# Reading a nanobody's interface with HPr, swap by swap

An isoleucine on a helix of the phosphocarrier protein HPr offers a branched, oily side chain to anything that settles over it. Serines and a glycine sit close by, and a strand bearing valines runs alongside. This patch is the target, and the binder is a nanobody.

The HPr sequence: MLRAALLTIQTAQNIVIVQEVVVKNQAGLHTRPAAAVVKLASRFKSDFFIEMQGVVINAKSIIGVMSLAAPKGTKLTLKLDGEDADEAARQLVEFFEQGFGEQ

The starting nanobody: EVQLVESGGGLVQPGGSLRLSCAASGFTGFVISDGWFRQAPGQEREFVAIIKASDGSTDYSDSAEGRFTISRDNAKNTVYLQMNSLKPEDTGVYFCARYELRRGGRYIEVWGQGTQVTVSS

Here is the predicted structure of the unmutated complex.
């Protein structure tokens, strides 16, 4: 019983990923890329938070992400927590690094 | 707790104007931003406008830019959406939303019940 419980805990363990990104597009994290970040994040089951200058927001909340309005050059910390956190982080970090497909 | 109540919706002809109000009441934390969103039947809720409490800066969706204006009256704890040059595609239920930091470091989003805007000849 105890060994089966330990195996269950190990196989169900959530992954926590913390990564820093910098806003790269000229217009920054304005309404269009904010909506796109939320849409991409919503494809994953992991919790997603963004920290900016000590303020932590729920990055699956559209009003939350739009409230950041982070300009080009802003350093953000992405935190993902869940079973698919590795893949979520990979895709979200890449989206930030591509400047949300904008110049 | 915080309650948001929208008003000012109604039936208007194309080219007309409406001013929506969002009155906030109840215990409030530290307000981060207020925004307006809208939803047409069978469609996803979409962003319209946002205003940051810290500096009053605003941003708009492409469809709202140049026609709609979001503003706040801090004394009345009310957020407005002035909608000019209304088009049939502006038809939908308009919701106000607020993002707050509460004691204990917890962020809360609050939504109103919505007000119907119908633009039709």
């Amino acid at each position: 019983m105890l060994r089966a419980a330990l195996l269950t805990i190990q196989t169900a363990q959530n992954i926590v990923i913390v990564q820093e990104v910098v806003v790269k597009n000229q217009a920054g994290l304005h309404t269009r890329p904010a909506a796109a970040v939320v849409k991409l994040a919503s494809r994953f089951k992991s919790d997603f938070f963004i920290e900016m200058q000590g303020v932590v927001i729920n990055a699956k909340s559209i009003i939350g992400v739009m409230s950041l309005a982070a300009p080009k050059g802003t350093k953000l910390t992405l935190k993902l927590d869940g079973e698919d956190a590795d893949e979520a982080a990979r895709q979200l970090v890449e989206f930030f690094e591509q400047g949300f497909g904008e110049q | 707790e915080v309650q948001l109540v929208e008003s000012g919706g109604g039936l208007v002809q194309p080219g007309g104007s409406l001013r929506l109000s969002c009155a906030a009441s109840g215990f409030t934390g530290f307000v981060i931003s207020d925004g307006w969103f809208r939803q047409a039947p069978g469609q996803e809720r979409e962003f319209v406008a946002i205003i940051k409490a810290s500096d009053g800066s605003t941003d708009y969706s492409d469809s709202a830019e140049g026609r709609f204006t979001i503003s706040r009256d801090n004394a009345k704890n009310t957020v407005y959406l002035q909608m000019n040059s209304l088009k049939p595609e502006d038809t939908g239920v308009y919701f106000c939303a607020r993002y707050e930091l509460r004691r204990g470091g917890r962020y809360i989003e609050v939504w109103g019940q919505g007000t119907q805007v119908t633009v039709s000849s």

All structures and outcomes here are computed predictions, so real binding may differ.

Numbering runs sequentially along each chain, without an antibody scheme. Target residues are labelled HPr, and all others belong to the nanobody, either to its framework or to its binding loops, CDR1 to CDR3.

At the start, Phe37, Ile50, Tyr99 and Glu109 gather around that isoleucine, HPr Ile63, while Tyr107 lies against the strand. Each mutant is built on and compared with the baseline, the best design so far.

## 1. Tyr99 to Leu

Tyr99 to Leu enters as a large predicted improvement on the starting design. In CDR3, the tyrosine lies against HPr Ile57, Ile63 and Gly64 and hydrogen-bonds to the backbone of HPr Asn58. Leucine keeps only HPr Ile63, which also loses its contact with the binder's Ile50.

Lost contacts alone do not explain a gain. Perhaps a smaller aliphatic side chain fits against the helix more comfortably than a rigid ring. Leu99 joins the baseline.

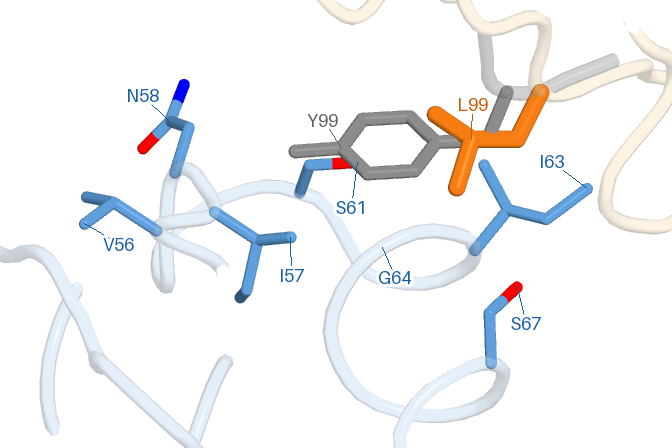
Tyr99 to Leu near HPr Ile57, Asn58, Ile63 and Gly64, with the old side chain gray, the new one orange and target residues blue. The close-ups each come from a single predicted structure, whose polar contacts are dashed; the description keeps to bonds found in a majority of the models.

## 2. Arg98 to Phe and Glu109 to Asp

The interaction made by the mutant with Arg98 to Phe and Glu109 to Asp is predicted to lose strength against the baseline. Both sit in CDR3. Position 98 only grazes HPr Ile63 with either side chain. Asp109 retains glutamate's hydrogen bond to HPr Ser61 but, being a carbon shorter, no longer rests on HPr Ile63.

That loss may matter, as may removing arginine's charge, but the effects cannot be separated. Neither swap is kept.

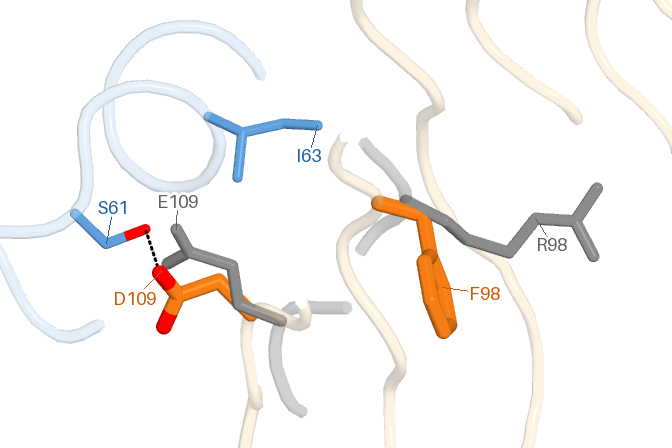
Arg98 to Phe and Glu109 to Asp beside HPr Ser61 and Ile63.

## 3. Gly35 to Glu and Asp59 to Arg

Gly35 to Glu, together with Asp59 to Arg, sharply weakens predicted binding. In the baseline, Gly35 of CDR1 lies just within reach of HPr Ile63, and Asp59 of CDR2 leans on HPr Thr31. The mutant has no reliable placement on the target.

Glutamate may push a charge into a tight, oily space, and arginine may be repelled by HPr Arg32. Either could be responsible, and both are dropped.

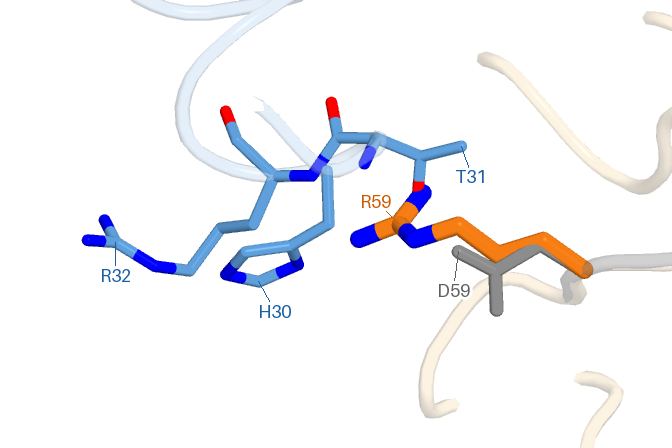
Asp59 to Arg, overlaid on the baseline pose, with HPr His30, Thr31 and Arg32.

## 4. Ser33 to Glu

With Ser33 to Glu, modelled binding weakens greatly. This CDR1 serine touches HPr Ile63 and hydrogen-bonds to HPr Ser67, whereas the glutamate mutant yields no trustworthy arrangement of the complex.

A small hydroxyl can bond at close range to a helix, where a longer, charged side chain probably lacks room. Ser33 stays.

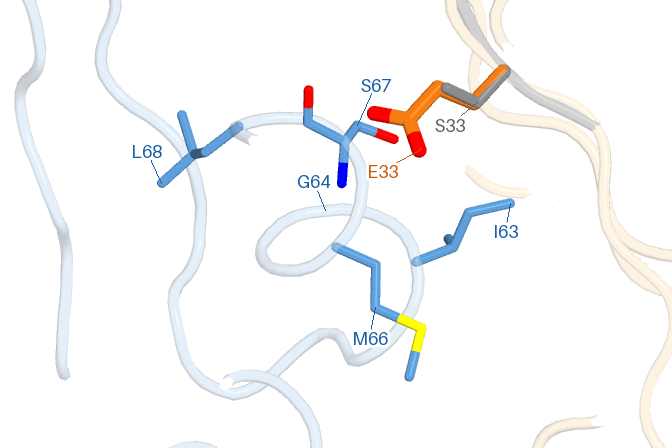
Ser33 to Glu, overlaid on the baseline pose, near HPr Ile63, Met66 and Ser67.

## 5. Asp59 to Asn

Introduced into the binder, Asp59 to Asn lowers the predicted affinity. Both side chains sit against HPr Thr31, so the contacts do not explain the difference.

The swap preserves shape while removing a negative charge, which suggests that the charge is useful here, possibly because HPr Arg32 is next along the target chain. The baseline keeps its aspartate.

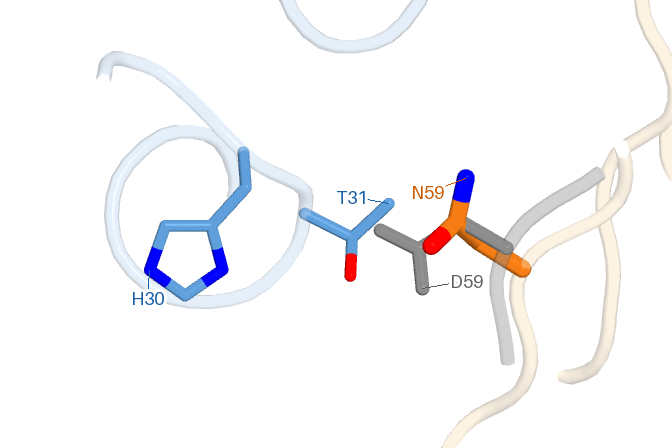
Asp59 to Asn beside HPr His30 and Thr31.

## 6. Lys52 to Tyr and Glu109 to Thr

For Lys52 to Tyr with Glu109 to Thr, the computed binding verdict is strongly unfavorable. Lys52 in CDR2 only brushes HPr Ser67 and Ala69, while Glu109 bonds to HPr Ser61 and rests on HPr Ile63. The mutant's position is too uncertain to reveal new contacts.

Threonine may be too short to replace glutamate, although the bulky tyrosine could also interfere. Neither is carried forward.

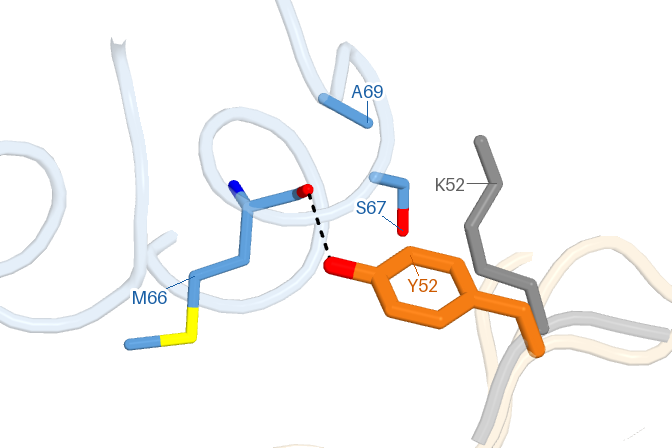
Lys52 to Tyr near HPr Met66, Ser67 and Ala69.

## 7. Glu109 to Pro

Glu109 to Pro registers as a large predicted regression from the baseline. Glutamate's contacts with HPr Ser61 and Ile63 give way to a complex that cannot be modelled with confidence.

This time position 109 changes alone, so the cost belongs to it. Proline has no side-chain group to accept a hydrogen bond, and its ring may also distort CDR3. Glu109 remains.

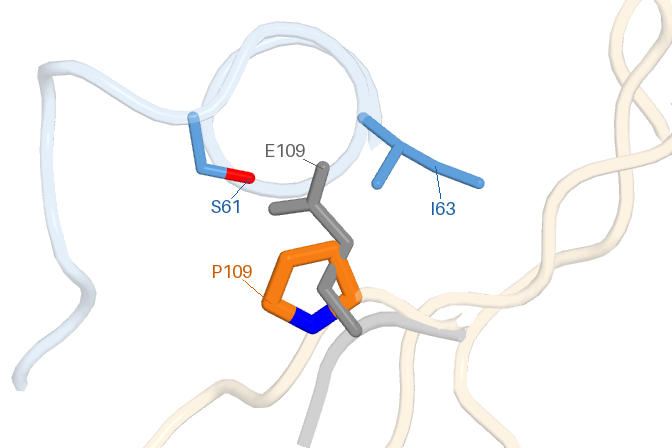
Glu109 to Pro, overlaid on the baseline pose, with HPr Ser61 and Ile63.

## 8. Tyr107 to Gly

The interaction made by the Tyr107 to Gly mutant is predicted to gain strength over the baseline. The CDR3 tyrosine lies against HPr Val55, whereas glycine makes a backbone-to-backbone hydrogen bond with HPr Val56. Elsewhere, Ile50 and Ala97 settle onto HPr Ile63, and Leu101 meets HPr Val55.

Removing the ring plausibly lets the loop approach the strand's edge and pair with it, seating its neighbors better too. Gly107 joins Leu99 in the baseline.

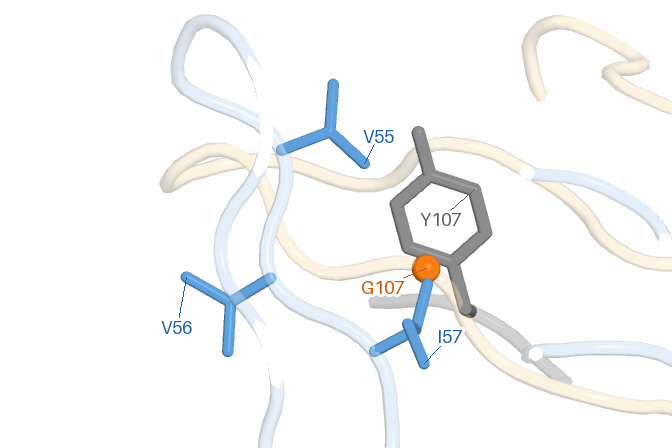
Tyr107 to Gly along HPr Val55, Val56 and Ile57.

## 9. Glu109 to Leu

Glu109 to Leu greatly weakens expected binding to HPr. In the current baseline, glutamate's contact is its hydrogen bond to HPr Ser61. With leucine, no dependable binding geometry emerges.

Leucine offers comparable bulk without proline's backbone constraint, so the missing carboxylate is the likeliest problem. The swap is set aside.

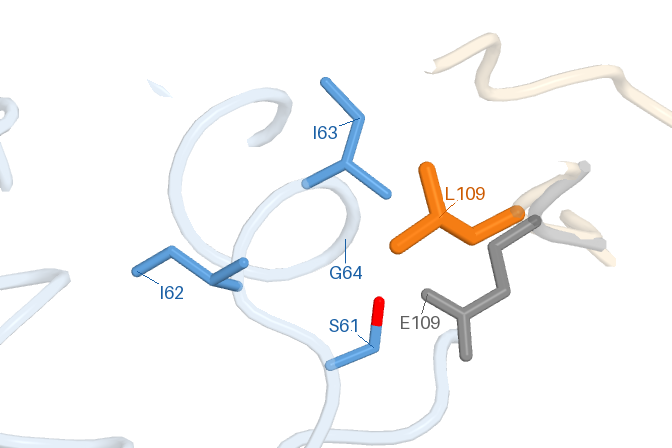
Glu109 to Leu, overlaid on the baseline pose, near HPr Ser61, Ile62, Ile63 and Gly64.

## 10. Ile32 to Val

With Ile32 to Val, predicted binding holds about steady. The CDR1 isoleucine skims HPr Val55 and Ser67, and valine keeps only the faint contact with the serine.

Trimming a carbon from such a peripheral side chain apparently costs little and adds little. The baseline retains Ile32.

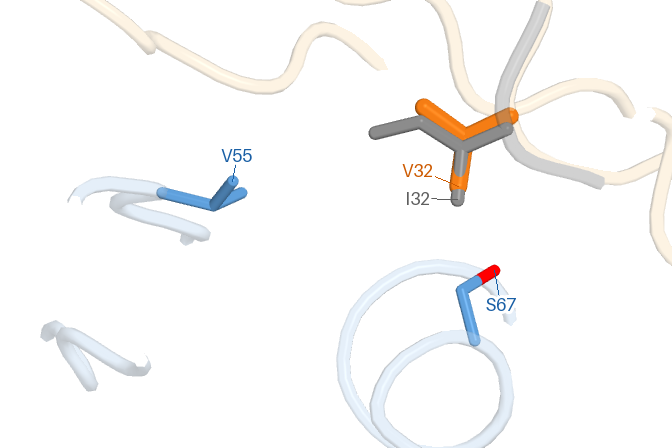
Ile32 to Val with HPr Val55 and Ser67.

## 11. Phe30 to Ser and Gly105 to Asn

Introduced together, Phe30 to Ser and Gly105 to Asn improve the modelled affinity. Position 30 in CDR1 makes no lasting contact with HPr before or after. Position 105 in CDR3 keeps the same backbone pairing with HPr Val56.

The contacts leave this gain unexplained. Either swap might alter the shapes its loop prefers, but neither can claim the credit alone. Both enter the baseline.

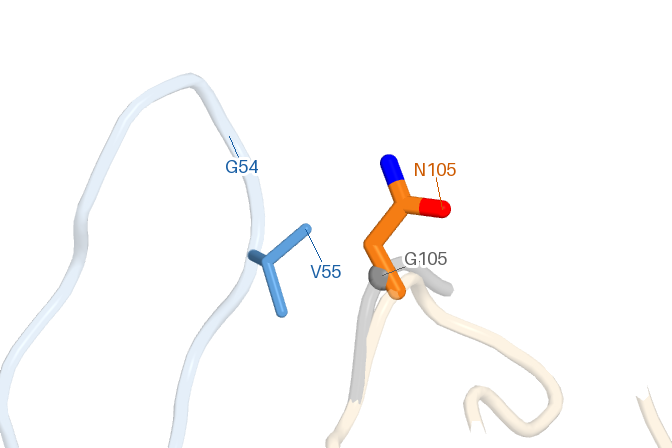
Gly105 to Asn beside HPr Gly54 and Val55.

## 12. Asp59 to Ser and Glu109 to Phe

Looking at Asp59 to Ser with Glu109 to Phe, the predicted verdict on binding is heavily unfavorable. The baseline's aspartate touches HPr Thr31 and its glutamate bonds to HPr Ser61, but the mutant finds no convincing placement.

Both positions have already fared worse on losing their carboxylates individually, so both swaps may contribute. The baseline is unchanged.

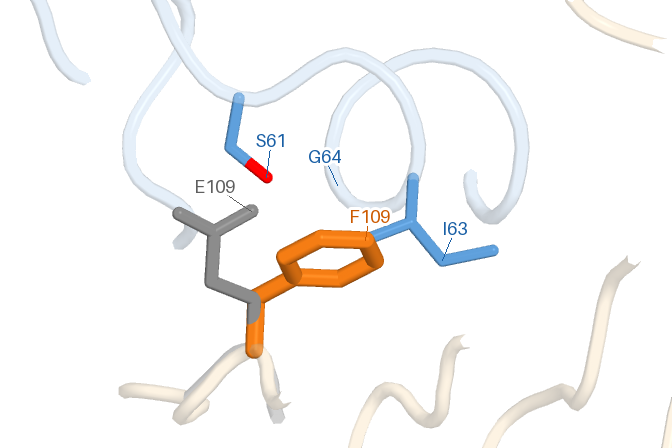
Glu109 to Phe, overlaid on the baseline pose, near HPr Ser61, Ile63 and Gly64.

## 13. Gly107 to Asn

Gly107 to Asn marks a large step back in predicted binding. Asparagine still hydrogen-bonds to the backbone of HPr Val56, but glycine's backbone-to-backbone pairing is gone. Ile50 and Ala97 leave HPr Ile63 as Leu99 and Glu109 move onto it, and Leu99 loses HPr Gly64.

Taken with the tyrosine result, this suggests that a side chain here hinders close strand pairing and shifts the packing around the helix. Gly107 stays.

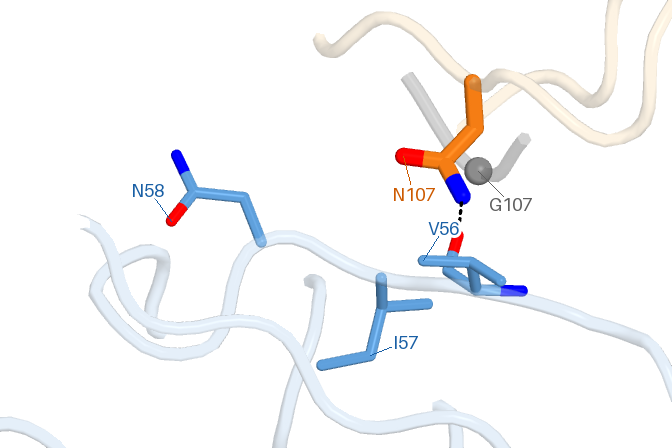
Gly107 to Asn along HPr Val56, Ile57 and Asn58.

## 14. Leu99 to Val and Asn105 to Gln

The mutant combining Leu99 to Val and Asn105 to Gln makes a weaker computed interaction than the baseline. Leucine contacts HPr Gly64 and Ser67, while valine contacts HPr Ile63 and Ser67. Gln105 preserves the backbone bond to HPr Val56. New packing also appears between Ser33 and HPr Ser67, Lys52 and HPr Ala69, and Glu109 and HPr Ile63.

Added contacts need not mean a better fit. The shorter valine may fill the space over HPr Gly64 less well, though its effect is not isolated. Both swaps are dropped.

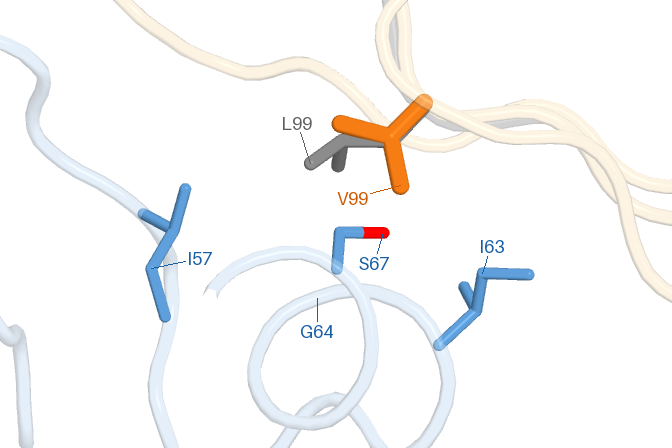
Leu99 to Val near HPr Ile57, Ile63, Gly64 and Ser67.

## 15. Gly35 to Ser

Gly35 to Ser severely weakens predicted binding. Either residue makes only glancing contact with HPr Ile63, but the surroundings change. Ile50 loses HPr Ile63, Leu99 and Glu109 gain it, and Leu99 leaves HPr Gly64. Asp59 trades its packing against HPr Thr31 for a hydrogen bond to that residue's backbone.

Even a small side chain seems to disturb how the helix sits, which is consistent with the earlier double mutant carrying glutamate here. Gly35 is retained.

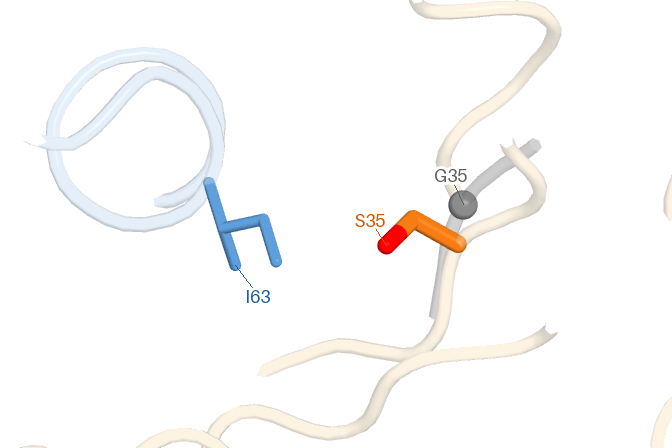
Gly35 to Ser beside HPr Ile63.

## 16. Asn105 to Met

With Asn105 to Met, expected binding stays about level. Methionine maintains the backbone bond to HPr Val56 and adds a contact with HPr Val55, to no clear benefit.

Glycine, asparagine, glutamine and methionine all make that bond, suggesting that this position engages HPr mainly through its backbone. The baseline keeps Asn105.

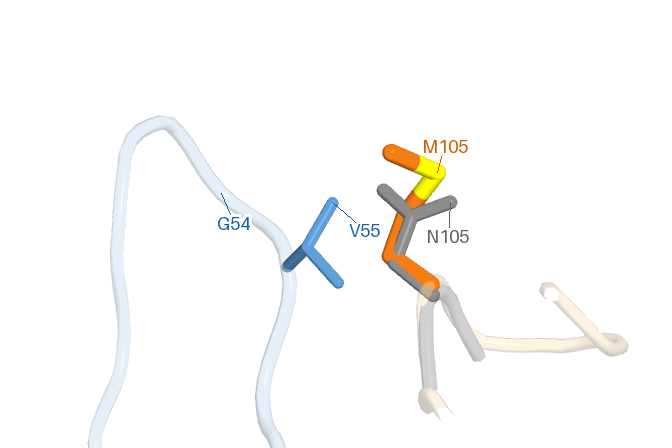
Asn105 to Met beside HPr Gly54 and Val55.

## 17. Ile32 to Trp

Placed in the binder, Ile32 to Trp badly compromises the predicted affinity. Isoleucine's light contacts with HPr Val55 and Ser67 disappear, and tryptophan forms no consistent replacement.

So small a loss hardly explains so large a drop. Since valine is tolerated, the big ring may be disrupting the nanobody's own loop packing. The swap is not kept.

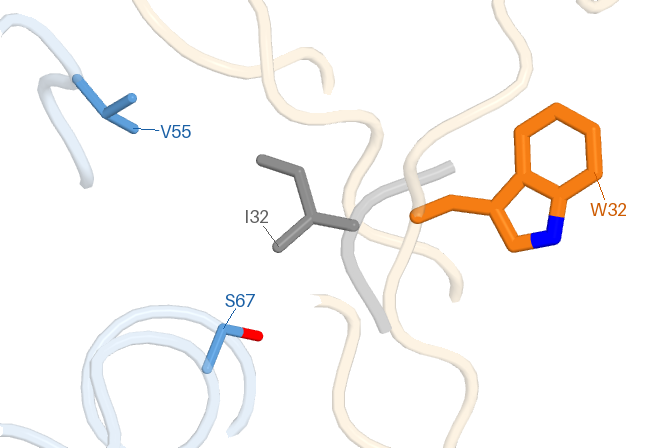
Ile32 to Trp with HPr Val55 and Ser67.

## The best design

Mutant 11 ranks highest, with predicted binding far better than that of the start. It carries Phe30 to Ser, Tyr99 to Leu, Gly105 to Asn and Tyr107 to Gly, and its interface is modelled with confidence.

Its sequence: EVQLVESGGGLVQPGGSLRLSCAASGFTGSVISDGWFRQAPGQEREFVAIIKASDGSTDYSDSAEGRFTISRDNAKNTVYLQMNSLKPEDTGVYFCARLELRRGNRGIEVWGQGTQVTVSS

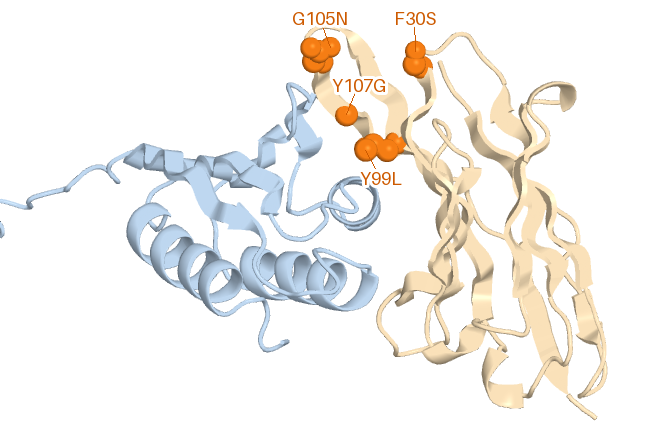
The whole final complex, with HPr pale blue, the nanobody pale orange and side chains that differ from the start as orange spheres.

## What HPr wants from a binder

The predictions favor a close hydrophobic fit around the helix bearing HPr Ile62, Ile63 and Met66. Phe37, Phe47, Ile50, Ala97 and Trp111 supply it, although no swap tests them. At position 99, leucine over HPr Gly64 and Ser67 is much preferred to tyrosine.

Along the strand, they favor backbone pairing with HPr Val56 through positions 105 and 107, with Leu101 against HPr Val55. Position 107 does best as glycine, while 105 accepts asparagine or methionine about equally.

The preferred polar partners are Glu109 for HPr Ser61, a small Ser33 for HPr Ser67, and an acidic Asp59 beside HPr Thr31. Framework Asp62 adds an untested salt bridge to HPr Arg32.

The predictions argue against removing the carboxylate at 59 or 109, adding a side chain at 35 or 107, or placing a long, charged residue at 33 or a large ring at 32. Where the nanobody comes closest to this target, they favor leaving room.